Biochemist: Our target is a bacterial NifU N-terminal domain-containing protein, from the NIF system of FeS cluster assembly.

Its sequence is: MFSEAVLDHFRNPRNAGELPGATATVEVSNPVCGDILKLAARIVDARIAEVRFLCRGCTTSIACASVLTERLTGRTPAEARSITAESLSEALGQLPGATFHGAQLAADAAHALLQRLDSNNR

The starting nanobody is: QWQLVESGGGLVQAGGSLRLSCTASGFTYEILVMGWYRQTAGNEREWVAFIDDAGETDYADSVKGRFTISRDNAKNTVYLQMNSLKPEDTAVYYCAAMEAWVNEWSWGQGTPVTVSS

Modelled complex:
Amino acid sequence: MFSEAVLDHFRNPRNAGELPGATATVEVSNPVCGDILKLAARIVDARIAEVRFLCRGCTTSIACASVLTERLTGRTPAEARSITAESLSEALGQLPGATFHGAQLAADAAHALLQRLDSNNR
Amino acid sequence: QWQLVESGGGLVQAGGSLRLSCTASGFTYEILVMGWYRQTAGNEREWVAFIDDAGETDYADSVKGRFTISRDNAKNTVYLQMNSLKPEDTAVYYCAAMEAWVNEWSWGQGTPVTVSS
């Protein structure tokens, strides 16, 4: 049974699509289940101005990607470092263990993005 | 070009049953989720049921226990078995699909269902 938050983000995915002119794009995967998440961001004035995702995954992975993009938008990369799989799970009403890997994949995407942005800021 | 083709709608008496089907074709990538929305005149679409490619399902409260969604992944076909139909189930039923790497919903043309008392 999916939480209301999972259903909301799944029925109405936020920020799905490509992001032309992205500052950085990353891809992460879970080789066990085959889920793949691409995450793209545009940085303006040291803030994440726009974020988009593309995903091949289950209902929960899509919902996790959707909520992640909302949590990233408007933040600095430093502020976004607080995003964890646990925080995404809490935002979605506490994911059961069987579906928690969707939050792990989304958190991995966020951390990969932030690492890419740090490298570009040298 | 992609297509979603619904069938199985029609006129049925209250308490009766209908089986809707929808076949997806022409999509570039696998279809992660299929489902059904319905719409009455002048209202926005409302969710009825969804099924993902692993067979996980969810239903609107108003149809739980009466409707069953199922899917044949090999045929890219989703079915909606509608039992114990009520006049308030009268709507146009739209097939919906979410394609991998697009992650936006595509909609069919709709199939009308009328439940008479």

Numbering each chain sequentially, what is the site?

Structural biologist: It spans a helical patch around target F10 and R11, and strands carrying I36, K38 and F53 through R56. All structures and binding outcomes here are computational predictions, not measurements.

Biochemist: The first trial pairs V33L with F50E, replacing two binder residues that rest on target F10. Does that strengthen binding?

Structural biologist: No, predicted binding gets far weaker, with no reliable pose. Crowding or a buried charge could be responsible, but the substitutions aren't separated.

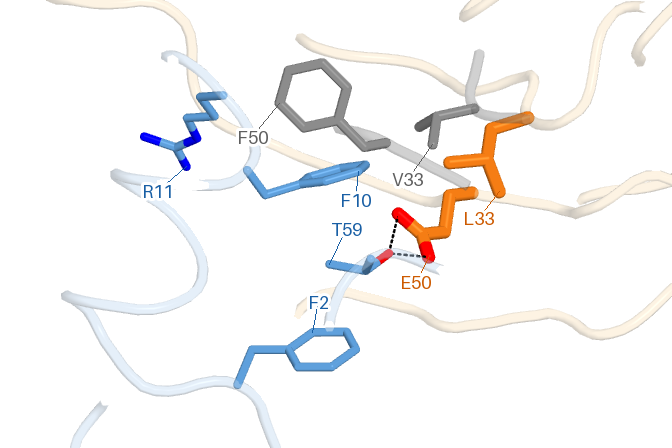
V33L and F50E near target F2, F10, R11 and T59, with old side chains gray, new ones orange and target residues blue. These views use one predicted model apiece and draw its polar contacts as dashes; only those that persist from model to model count as bonds in the text.

Biochemist: In CDR3, W101 touches target I36, K38 and L54 through R56. I claim W101F binds better. Agree or disagree?

Structural biologist: Agree, it is predicted to bind better, and becomes the working design. Those contacts persist, as does a backbone hydrogen bond with target C55. The smaller ring may fit more comfortably, though the contacts don't explain the gain.

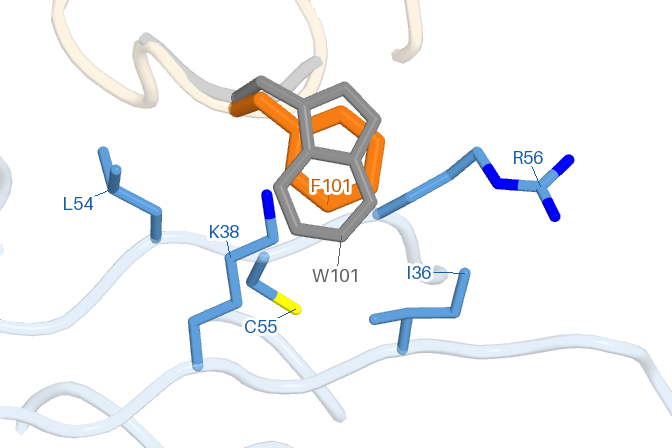
W101F beside target I36, K38, L54, C55 and R56.

Biochemist: Say we introduce D53H in CDR2, where the aspartate has no consistent partner. Gain, loss or no real change?

Structural biologist: No real change is predicted, so D53 stays. Histidine grazes target R56 and G57, perhaps offset by binder E30 losing its packing on R56 and binder M98 leaving target F10.

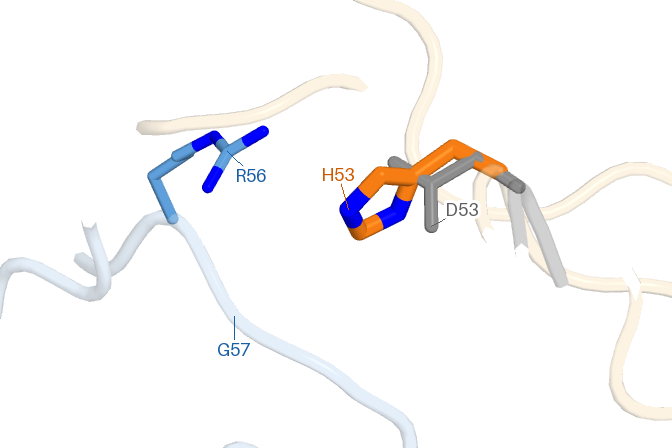
D53H beside target R56 and G57.

Biochemist: In CDR1, L32 leans on target R56. How is binding affected by L32Y?

Structural biologist: Very negatively, in the model. Tyrosine reaches target R56 and G57, but binder M98 loses target F10 and I62, suggesting the bulky ring disturbs nearby packing.

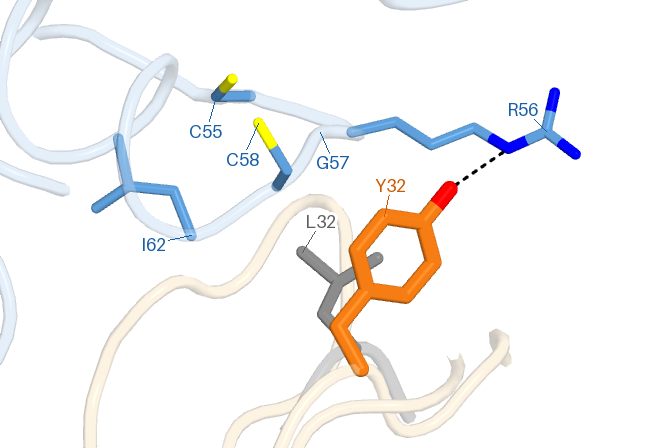
L32Y beside target R56, G57 and I62.

Biochemist: Can L32A, trimming that same leucine, out-bind the working design?

Structural biologist: No, it is a predicted tie, and leucine stays. Alanine only brushes target G57, and binder M98 loses target F10. Leucine's packing apparently adds little.

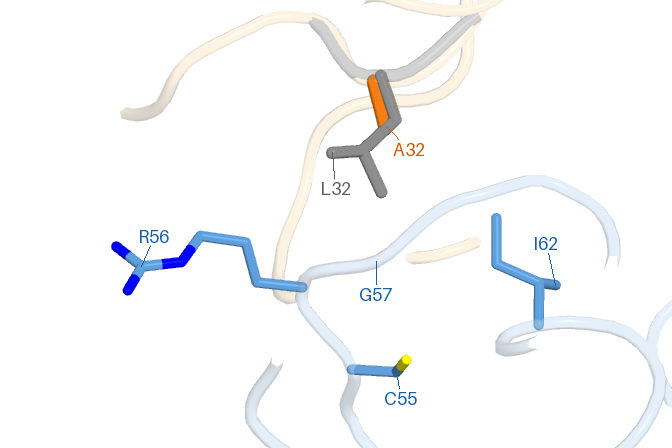
L32A beside target R56, G57 and I62.

Biochemist: In CDR3, N103 touches target F53 and C55, hydrogen-bonding to the latter's backbone. Does N103P strengthen binding?

Structural biologist: No, computed binding is far weaker, and the placement is uncertain. Proline cannot supply that hydrogen bond and may distort the loop.

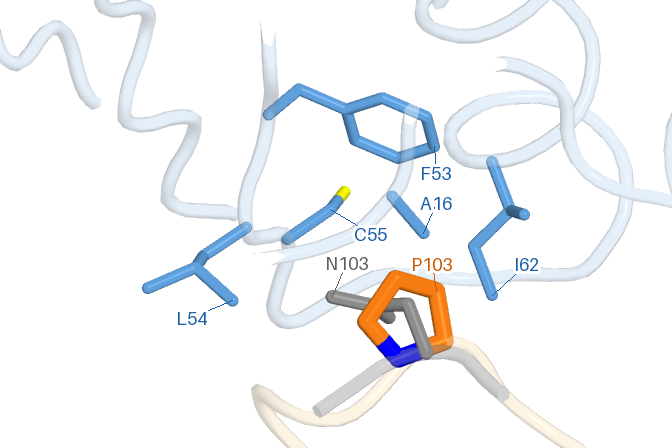
N103P beside target F53, L54 and C55.

Biochemist: Then I claim N103R, at the same contact, binds better. Agree?

Structural biologist: Disagree; it is predicted to bind far worse, without a dependable pose. Both replacements suggest that this spot suits a short, neutral amide.

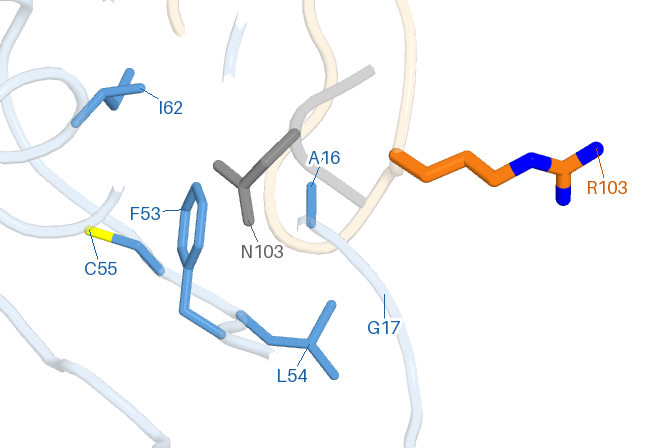
N103R, laid onto the earlier design's pose, near target F53, L54 and C55.

Biochemist: Say we make M98I in CDR3, where methionine lies against target F10, P13 and I62. Gain, loss or neither?

Structural biologist: A large predicted loss, with no trustworthy arrangement. Isoleucine is also hydrophobic, but its branched shape probably cannot match methionine's flexible reach.

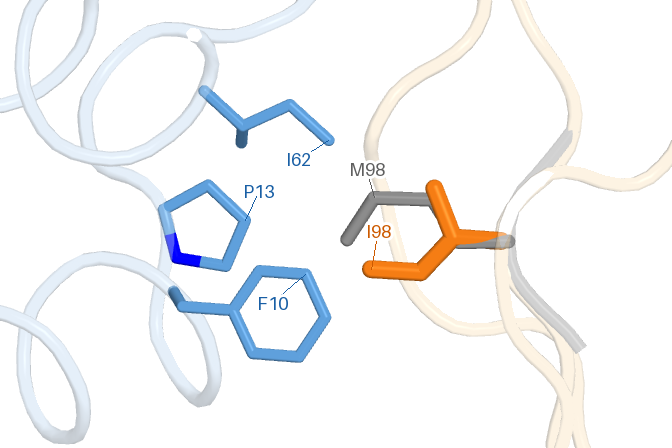
M98I beside target F10, P13 and I62.

Biochemist: Binder E30 forms a salt bridge with target R56. Binder W105 rests on target F10 and hydrogen-bonds to the F10 and R11 backbone. How do E30D and W105L together affect binding?

Structural biologist: Very negatively, by prediction. The salt bridge survives, but leucine touches only target R11, without those hydrogen bonds. Binder W47 gains target L7, while binder F50 loses target F2. Losing tryptophan seems the likelier cause, though neither substitution is isolated.

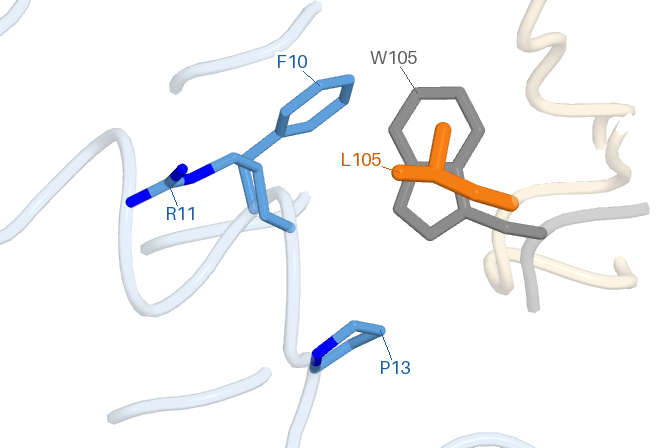
W105L beside target F10, R11 and P13.

Biochemist: In CDR3, V102 skims target A16, G17 and L54. Can V102I out-bind the working design?

Structural biologist: No, it is expected to fall short. The same light contacts remain, leaving the loss unexplained.

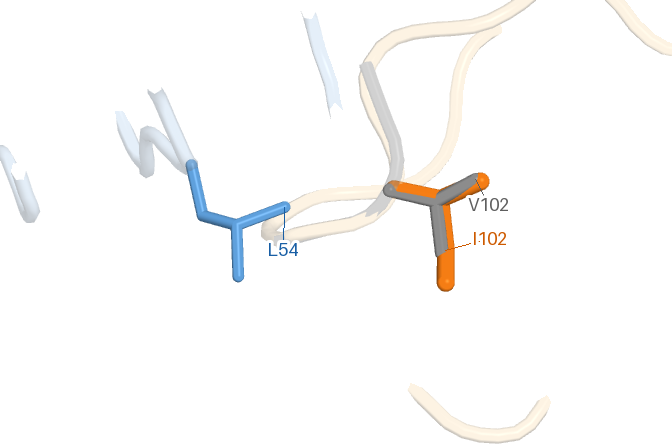
V102I beside target L54.

Biochemist: Binder F101 covers the target strands from I36 and K38 across to R56. Does F101D strengthen binding?

Structural biologist: No, modelled binding is far weaker, with no settled pose. Despite its positive charges, this patch seems to need a broad nonpolar partner.

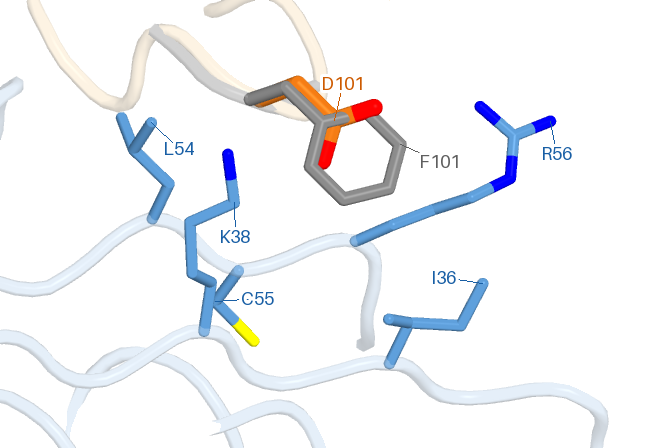
F101D beside target I36, K38, L54 and R56.

Biochemist: L32I with F101S changes both that ring and the leucine on target R56. I claim it binds better. Agree?

Structural biologist: Disagree; predicted binding is far worse, and the pose is unreliable. Losing the ring would fit the F101D result, but L32I may contribute.

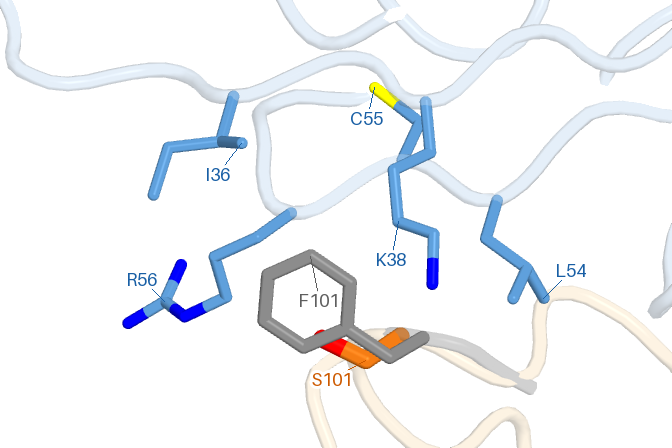
F101S beside target I36, K38, L54 and R56.

Biochemist: Say we combine F50Y and W105M. Binder F50 currently contacts target F2, L7, F10 and T59, while W105 holds target F10 and R11. Gain, loss or neither?

Structural biologist: A large computed loss, with no convincing placement. Burying a hydroxyl or removing tryptophan's hydrogen bonds could each explain it.

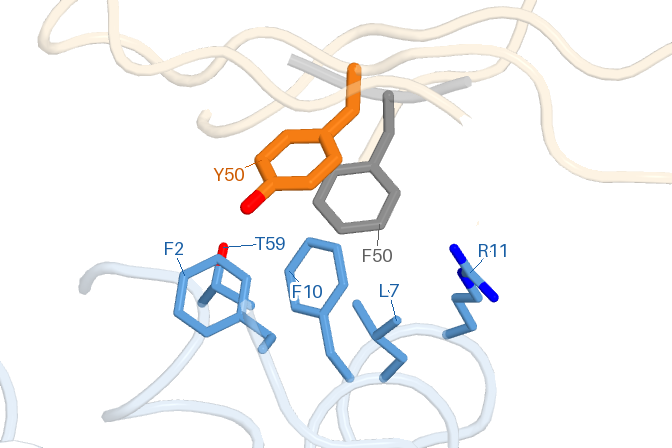
F50Y beside target F2, L7, F10 and T59.

Biochemist: Back at the leucine against target R56, how is binding affected by L32D?

Structural biologist: Positively, the prediction says, so it joins W101F in the working design. Aspartate contacts target R56 and G57 and hydrogen-bonds to the G57 backbone. Binder D52 gains hydrogen bonds to target T59, although binder M98 loses target F10. Given the alanine and tyrosine results, a compact hydrogen-bond acceptor probably suits this spot.

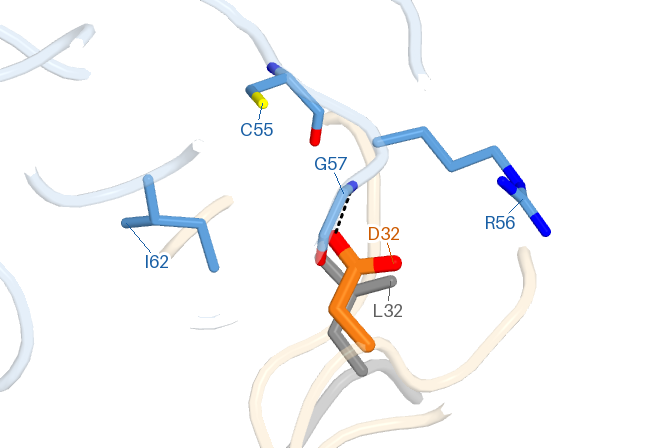
L32D beside target R56, G57 and I62.

Biochemist: Can F50L, replacing the CDR2 ring against target F2, L7, F10 and T59, out-bind this new working design?

Structural biologist: No, it falls short in the prediction. Leucine touches just target F10 and R11, and is probably too small to span the patch.

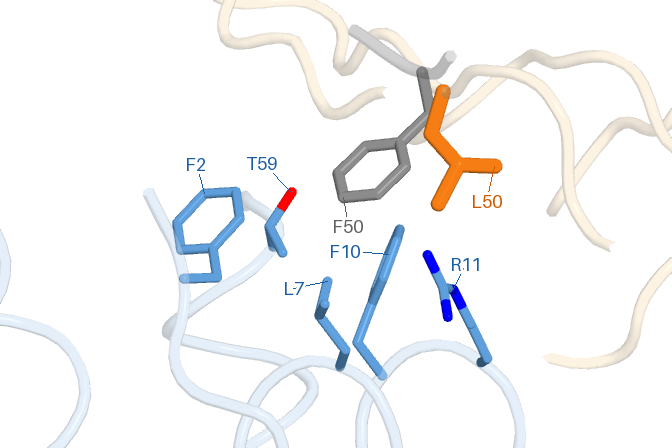
F50L beside target F2, L7, F10, R11 and T59.

Biochemist: Binder V33 touches target F10, and binder D53 now forms a salt bridge with target R56. Do V33A and D53H together strengthen binding?

Structural biologist: Yes, predicted binding strengthens, and both are kept. Alanine retains target F10, while histidine trades the salt bridge for backbone hydrogen bonds to target G57 and C58. Binder D32 gains target I62, M98 regains target F10, and W105 bonds to that residue's backbone. D53H alone tied earlier, so A33 or D32 may help it settle, but the credit cannot be divided.

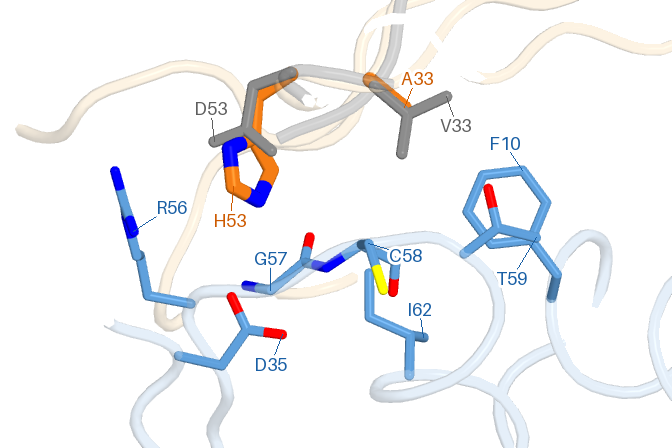
V33A and D53H near target F10, R56, G57 and C58.

Biochemist: Which design is best overall?

Structural biologist: The one carrying L32D, V33A, D53H and W101F. It has a confidently modelled interface and is predicted to bind far better than the start.

Its sequence is: QWQLVESGGGLVQAGGSLRLSCTASGFTYEIDAMGWYRQTAGNEREWVAFIDHAGETDYADSVKGRFTISRDNAKNTVYLQMNSLKPEDTAVYYCAAMEAFVNEWSWGQGTPVTVSS

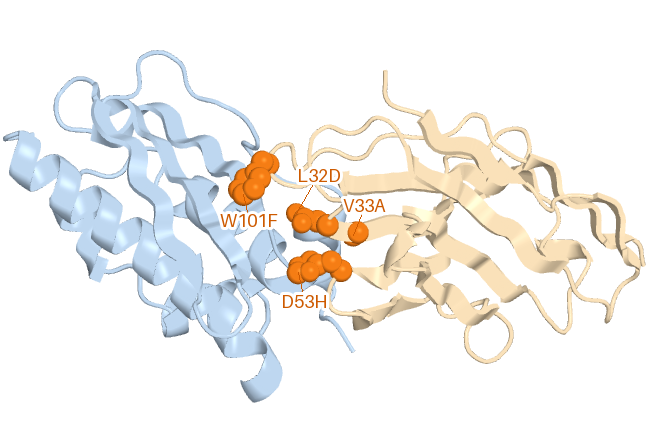
The final complex, with the target pale blue, the binder pale orange and side chains differing from the start as orange spheres.

Biochemist: So what does this target want from a binder?

Structural biologist: The predictions favor two hydrophobic patches supported by backbone hydrogen bonds. On the target's strands, they prefer phenylalanine at binder position 101, with asparagine at 103 bonding to target C55. Around target F10, they favor the binder's F50 ring, flexible M98 and probably W105.

Along target R56 through T59, the favored design offers polar partners: binder E30 for the salt bridge, and D32, D52 and H53 for hydrogen bonds, with H53 accompanied by a small A33.

In the binder, the predictions argue against small polar residues at 101, proline or arginine at 103, isoleucine at 98 or 102, a bulky ring at 32, and giving up the ring at 50.